Researcher: How does a nanobody grip a site that mixes greasy leucine side chains with the polar backbone of a strand, an arginine and an aspartate? The target is a polyketide cyclase from Actinomycetes.

Its sequence is: MSTITGRRVVRASLDDAARLFLDWSQDARWRAQVRRMTVEPPGPARAGQRIVEELRFAGLDFVTPTRVEHAGPTDAEYRGGSAAVTVHGARRLQALPEGRVALVATLHIRLRGPLRPLTGLLAPSYRRLQEHDLDRLARILDSGTPDGDRAPLRERSAT

The starting nanobody is: QVQLVESGGGLVQPGGSLRLSCAASGFTFDDYFMNWVRQPPGKGLEWVSGIIAIFNYKVYADSVEGRFTIIRDNDKKMVYLQMTSLKTEDTAVYYCAKDVIWGLGGDGPRVSHEGQGTQVTVSS

Co-folded model of the target and the binder:
């Protein structure tokens, strides 16, 4: 079992952060190696929502089904896996002073079957990927809202 | 065009050895987890072995671990399968594959192939 936790602070409203961070269908906008995210029902996270992630990582192609087990206005928790991987994780938003929001993502992951020995070997590389992806998300949320937009001011997205 | 050309098969007795080769072209070879898959007579494709470009890490199906060795040569764009202690159950057409997908049902990855394969027959 490897645990991967990332945290970023952005200047954005909770609603704007939740539209991206608590809606798995938006992941391809900020996660560079996600090829496709399919959610059913479509839209923001809700308990019982089914998610299928298509990911290419370290030269390996994965299809990983998960289910949202809990979803609230500022957090969501999911669990699932396949014959190749077991995962569970959470995304959480926390309001901070001065119009800031903390984004927290936690993932517990274990590779299974013939890939099992790779769990520890690939964890550092996946942690680095998550850090880059969170930077991209933070840049999107930190980018200023264009003048005339109804959303609160935000800082630029990360790449 | 992606091309994977397998060779090196043949008829051997149980306990024998063979080395299969796969020549790859038409894609960035160094970026792919390369695999051997096989199709026994009258059965579907099954995954045999794979090798990750990163770390040169080798993985094997339980049925072949300790008997088969996968090898890649990135300079030559080649993958090999060194088979020893062959059993009649190893009789199959062997294919090289770059596009296996982990997580799609069953034990092991979903497999496909591009080439025509090479026949291995283990018979007493």
């Amino acid at each position: 079992m490897s645990t991967i936790t990332g945290r970023r602070v952005v200047r954005a409203s909770l609603d704007d952060a939740a539209r991206l961070f608590l809606d798995w269908s938006q992941d391809a906008r900020w996660r560079a190696q996600v090829r496709r995210m399919t959610v059913e029902p479509p839209g923001p996270a809700r308990a019982g929502q089914r998610i299928v992630e298509e990911l290419r990582f370290a030269g390996l192609d994965f299809v990983t089904p998960t289910r949202v087990e809990h979803a609230g206005p500022t957090d969501a928790e999911y669990r699932g896996g396949s014959a190749a991987v077991t995962v569970h994780g959470a995304r959480r938003l926390q309001a901070l002073p001065e119009g800031r929001v903390a984004l927290v993502a936690t993932l517990h992951i274990r590779l299974r079957g013939p890939l099992r020995p790779l769990t520890g070997l690939l964890a550092p590389s996946y942690r680095r990927l998550q850090e880059h992806d969170l930077d991209r998300l933070a840049r999107i949320l930190d980018s200023g809202t264009p003048d005339g937009d109804r959303a609160p001011l935000r800082e630029r997205s990360a790449t | 065009q992606v091309q994977l050309v397998e060779s090196g098969g043949g008829l051997v007795q149980p306990g024998g050895s063979l080395r299969l080769s796969c020549a790859a072209s038409g894609f960035t070879f160094d970026d792919y987890f390369m695999n051997w898959v096989r199709q026994p007579p009258g059965k579907g494709l099954e995954w045999v072995s794979g090798i990750i470009a990163i770390f040169n890490y080798k993985v094997y199906a339980d049925s072949v671990e300790g008997r088969f060795t996968i090898i890649r040569d990135n300079d030559k764009k080649m993958v090999y399968l060194q088979m020893t202690s062959l059993k009649t159950e190893d009789t199959a057409v062997y294919y090289c594959a770059k596009d296996v997908i982990w997580g799609l049902g069953g034990d092991g990855p979903r497999v496909s192939h591009e080439g025509q394969g090479t026949q291995v027959t283990v018979s007493s």

Modeller: It has to suit both oily and polar groups within a small area. All structures and binding outcomes here are computed predictions, with no measurement behind them. Numbering runs sequentially along each chain, without an antibody scheme.

Researcher: In the binder's first loop, CDR1, Tyr32 rests against target Arg56. What happens to binding with threonine in place of Tyr32?

Modeller: It likely goes up, and this variant becomes the parent sequence, the one later swaps build on. Thr32 has no lasting target contact, and binder Tyr57 loses touch with target Pro117, so the contacts don't explain the gain.

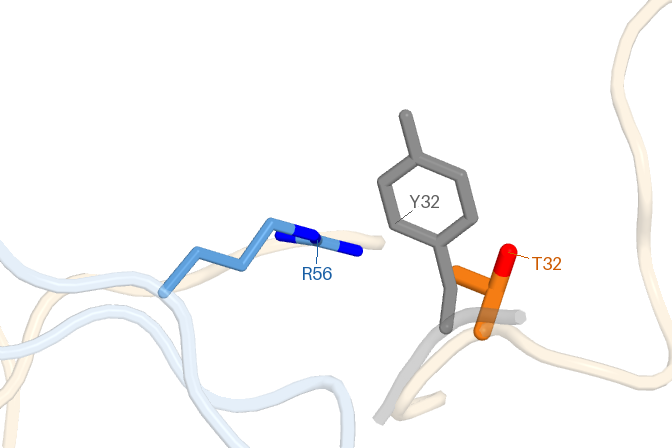
Threonine (orange) in place of binder Tyr32 (gray), with target Arg56 in blue. Here and below, any dashes link polar atoms that lie close in one sampled model; the text counts only contacts that most of the models share.

Researcher: Binder Ile101, in CDR3, leans on target Val63. Is valine in place of Ile101 a neutral change?

Modeller: Yes, it is predicted to be neutral, and the parent sequence stays. Valine lies against target Asp61 instead, perhaps trading one contact for another of similar worth.

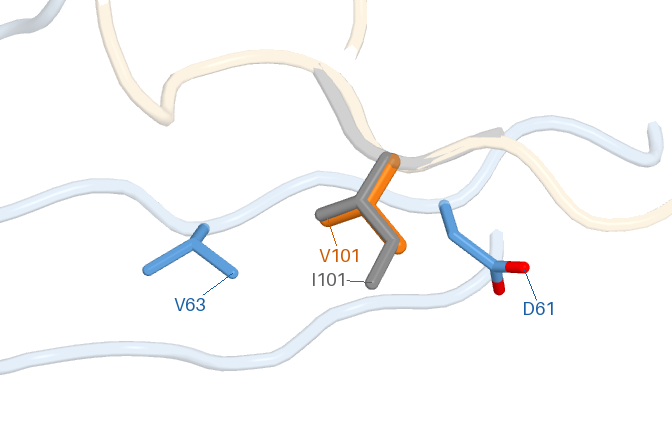
Valine in place of binder Ile101, with target Asp61 and Val63.

Researcher: Phe33, in the binder's CDR1, sits against target Leu60. How does tyrosine in place of Phe33 look?

Modeller: Unremarkable, with predicted binding about the same, so the swap isn't kept. Tyrosine still meets Leu60, and binder Ile54 picks up target Ala58. The added hydroxyl seems to offer little.

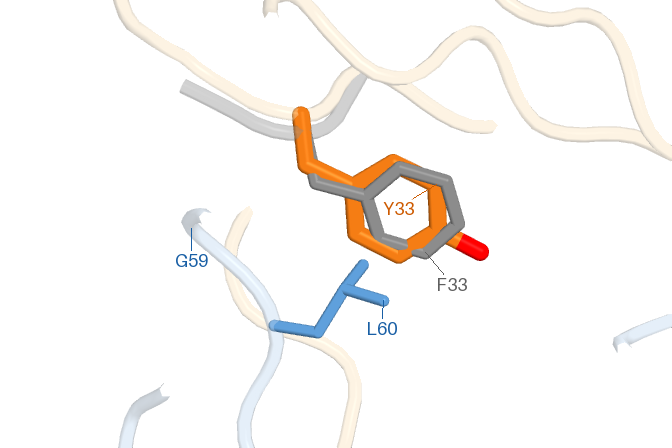
Tyrosine in place of binder Phe33, with target Gly59 and Leu60.

Researcher: Binder Val100, in CDR3, only grazes target Asp61. Would arginine in place of Val100 hurt binding?

Modeller: Yes, it's predicted to hurt badly. A positive charge near an aspartate sounds attractive, but this variant can't be placed reliably on the target. The loop may need a compact or uncharged residue here.

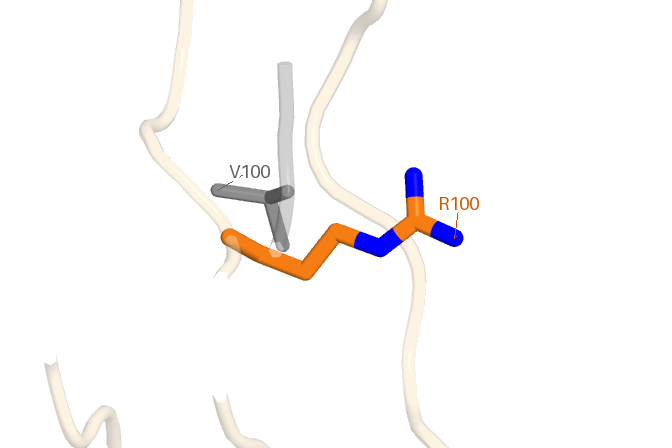
Arginine in place of binder Val100, with no target residue near enough to draw.

Researcher: In the parent sequence, Asp31 of CDR1 just brushes target Gly59. What happens with tyrosine in place of Asp31?

Modeller: Binding likely goes down, so aspartate stays. The modelled complex is too uncertain for its contacts to supply a reason.

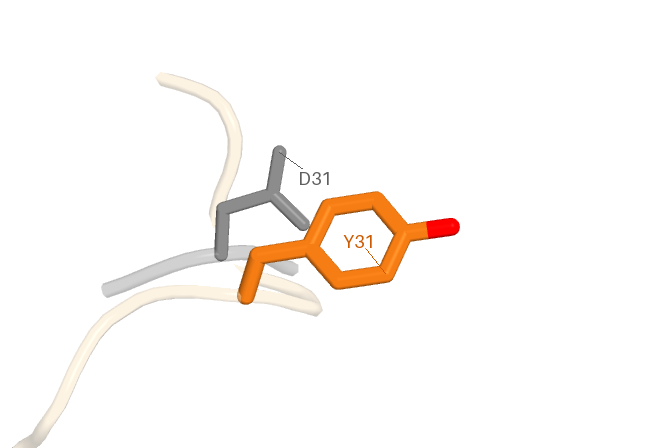
Tyrosine in place of binder Asp31, with no target residue close enough to show.

Researcher: Back at the binder residue that meets target Leu60, is methionine in place of Phe33 neutral?

Modeller: No, it's predicted to be beneficial, and it joins the parent sequence. Methionine keeps the Leu60 contact. Its flexible, unbranched side chain may settle against the leucine more comfortably than either rigid aromatic ring.

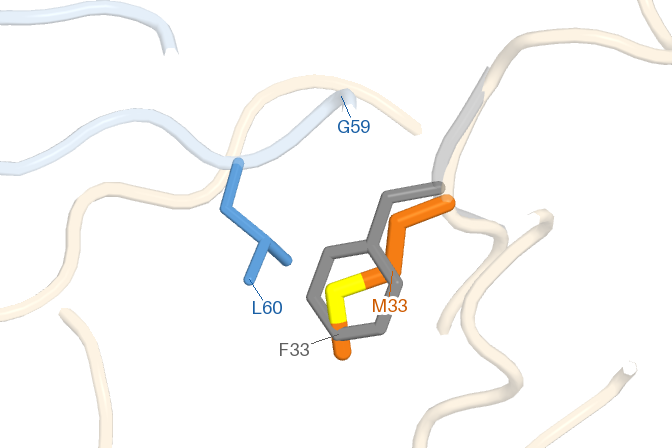
Methionine in place of binder Phe33, with target Gly59 and Leu60.

Researcher: Binder Phe55, in CDR2, now lies against Leu121 on a target helix. How does lysine in place of Phe55 look?

Modeller: Promising: computed binding improves, and the swap is carried forward. Lysine also lies against Leu121, while binder Met33 gains a backbone-to-backbone hydrogen bond with target Gly59. Plausibly, lysine's long hydrocarbon stem covers the leucine while its charged tip stays in water.

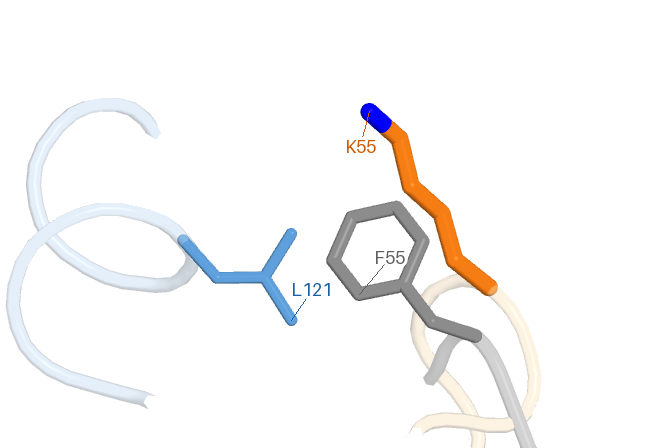
Lysine in place of binder Phe55, with target Leu121.

Researcher: Binder Val59, also in CDR2, nestles against target Pro114 and Leu118. Would tyrosine in place of Val59 hurt?

Modeller: Yes, a large loss is predicted. Tyrosine touches target Pro114 and Leu115, giving up Leu118. Binder Asp99 gains a salt bridge to target Arg56, but the hydrogen bond between binder Met33 and target Gly59 disappears. The bulky ring may shift the binder out of its favored position.

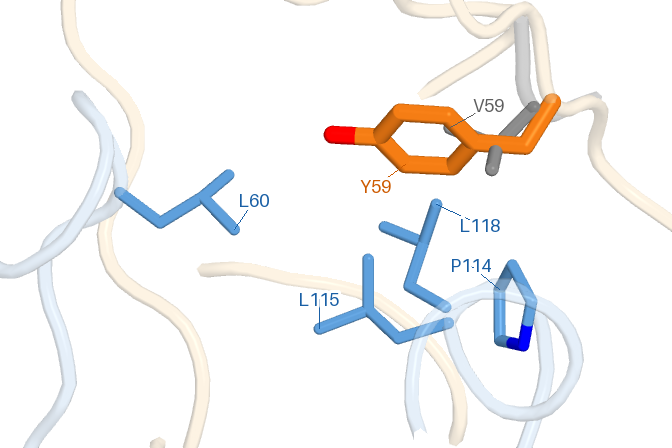
Tyrosine in place of binder Val59, with target Leu60, Pro114, Leu115 and Leu118.

Researcher: Binder Lys55 rests on target Leu121. What happens to binding with valine in place of Lys55?

Modeller: It likely drops, so lysine stays. Valine hardly reaches Leu121. Since phenylalanine reaches it yet also trails lysine, the position seems to reward length with flexibility more than greasiness alone.

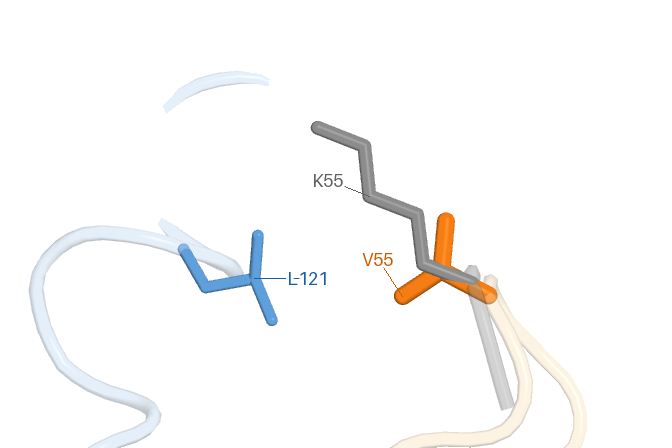
Valine in place of binder Lys55, with target Leu121.

Researcher: Binder Ile101 still contacts target Val63. Is lysine in place of Ile101 neutral?

Modeller: No, it's expected to be detrimental, and isoleucine remains. Lysine leaves Val63 and only skims target Asp61, without a salt bridge. As valine is tolerated, a branched nonpolar side chain that sits snugly on this strand is probably what matters.

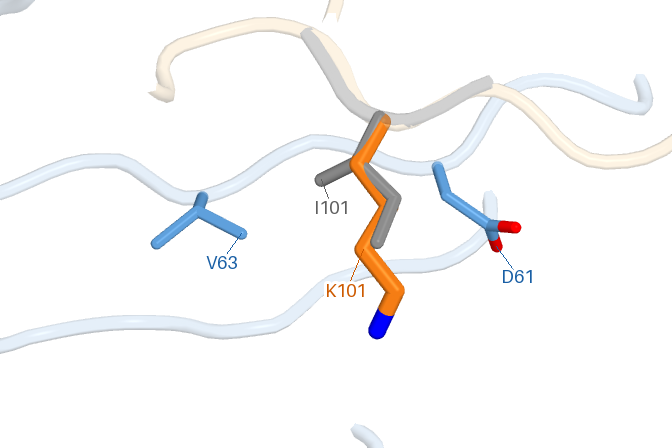
Lysine in place of binder Ile101, with target Asp61 and Val63.

Researcher: How does lysine in place of Val100 look, at the binder position that lightly touches target Asp61?

Modeller: Poor; predicted binding deteriorates sharply, and no trustworthy bound arrangement emerges. This echoes arginine, suggesting that long, positive side chains don't suit the position, though length and charge can't be separated.

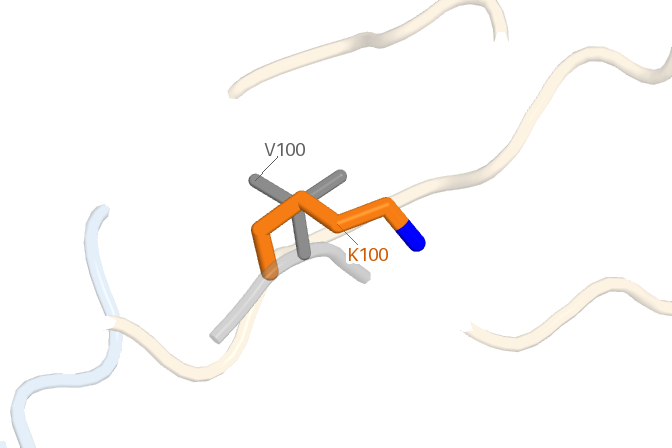
Lysine in place of binder Val100, with no target residue within drawing range.

Researcher: Binder Met33 touches target Leu60 and bonds through its backbone to target Gly59. Would leucine in place of Met33 hurt?

Modeller: Yes, it's predicted to hurt severely. The binder's placement becomes uncertain, so any reason is tentative. Leucine is similarly sized and oily, but its forked end may fit poorly where a slender chain or a flat ring is accommodated.

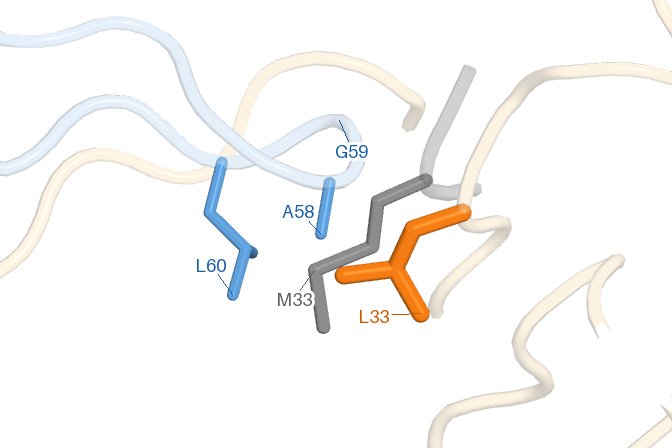
Leucine in place of binder Met33, with target Ala58, Gly59 and Leu60.

Researcher: What happens with threonine in place of Val59, the binder residue against target Pro114 and Leu118?

Modeller: Binding likely weakens, and valine is retained. Threonine makes a hydrogen bond to the backbone of Pro114 but loses valine's nonpolar contacts. The two have nearly the same shape, so the cost probably comes from putting a hydroxyl on an oily patch.

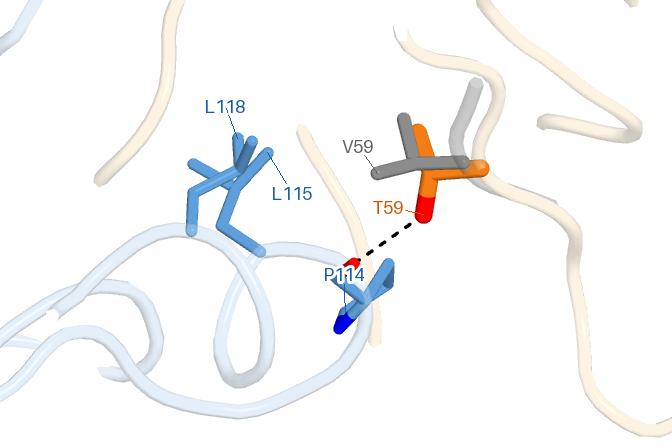
Threonine in place of binder Val59, with target Pro114, Leu115 and Leu118.

Researcher: At that same contact with target Pro114 and Leu118, is tryptophan in place of Val59 neutral?

Modeller: No, it's strongly detrimental in the predictions, which give no dependable picture of the complex. Taken with tyrosine, this suggests there is too little room for a large ring.

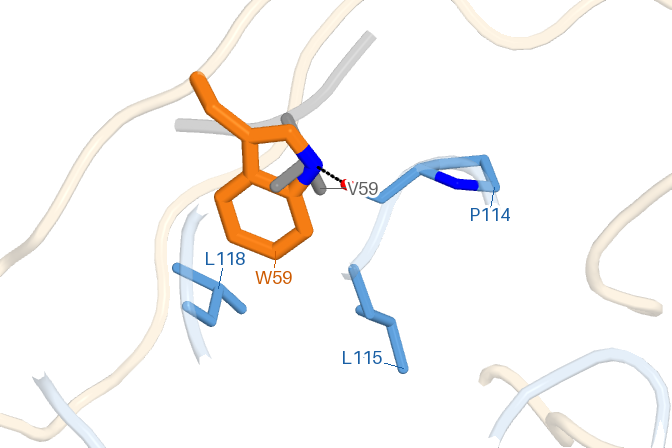
Tryptophan in place of binder Val59, with target Pro114, Leu115 and Leu118.

Researcher: Binder Asp99, in CDR3, sits close to target Asp61, another negative charge. How does proline in place of Asp99 look?

Modeller: Very poor; modelled binding falls steeply, so aspartate stays. Proline makes no consistent target contact, and binder Met33 loses its hydrogen bond to target Gly59. Proline restricts the backbone and lacks an amide hydrogen, so it may distort the loop enough to outweigh any relief from repulsion.

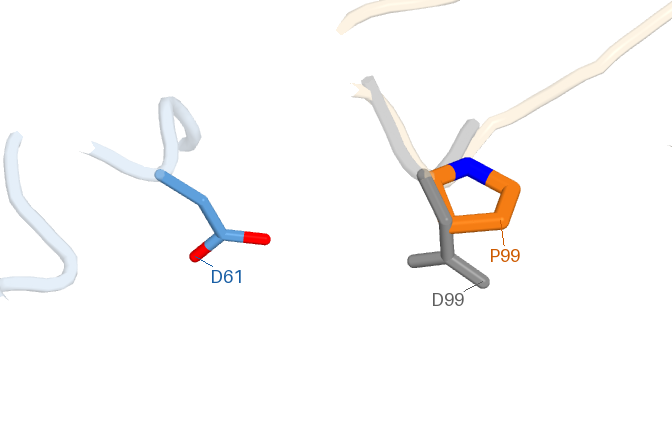
Proline in place of binder Asp99, with target Asp61.

Researcher: Binder Tyr57, in CDR2, currently spreads across target Pro117, Leu118 and Leu121. Would alanine in place of Tyr57 hurt?

Modeller: No, it's actually predicted to help, and it enters the parent sequence. Alanine only grazes Leu118 and Leu121, so its own contacts don't account for the gain. Removing the ring might let neighboring binder residues settle better against the helix.

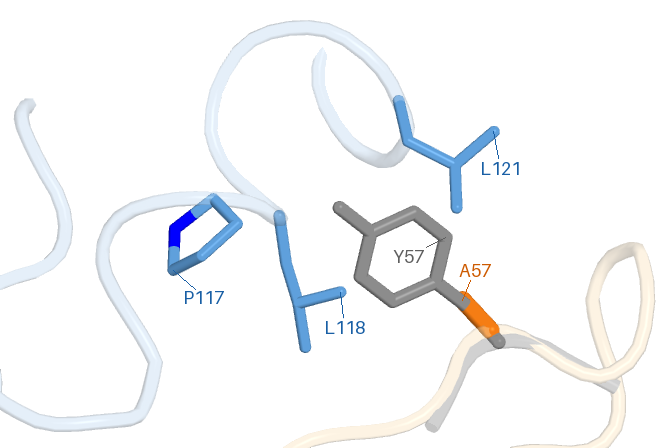
Alanine in place of binder Tyr57, with target Pro117, Leu118 and Leu121.

Researcher: Which variant ranks highest overall?

Modeller: The one combining Thr32, Met33, Lys55 and Ala57. Its predicted binding is far better than the starting nanobody's, and its interface is modelled with confidence.

Its sequence is: QVQLVESGGGLVQPGGSLRLSCAASGFTFDDTMMNWVRQPPGKGLEWVSGIIAIKNAKVYADSVEGRFTIIRDNDKKMVYLQMTSLKTEDTAVYYCAKDVIWGLGGDGPRVSHEGQGTQVTVSS

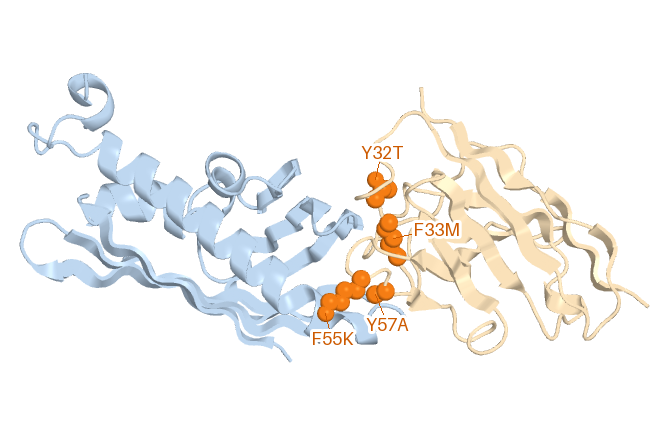
The whole final complex, with the target pale blue, the binder pale orange and the side chains that differ from the start as orange spheres.

Researcher: So what does this target want from a binder?

Modeller: The predictions favor backbone hydrogen bonds along the target's stretch from Gly59 to Val63, surrounded by well-fitted nonpolar contacts. Binder Trp102 pairs its backbone with target Asp61 and Val63 while touching Leu60, Phe62, Ala84, Pro114 and Leu115. Binder Trp47, Ile52, Ile54 and Leu104 add further oily contacts, though none of these positions, Trp102 included, is tested by a swap.

Elsewhere on the binder, the predictions favor flexible methionine at 33 against target Leu60, long lysine at 55 against target Leu121, compact valine at 59, and isoleucine or valine at 101. Smaller residues beat tyrosine at 32 and 57, while Asp31, Asp99 and Val100 outrank their tested replacements.

They argue against leucine at 33, valine at 55, large rings or a hydroxyl at 59, tyrosine at 31 and proline at 99. They also disfavor long, positive side chains at 100 and 101, even with the target's Asp61 nearby.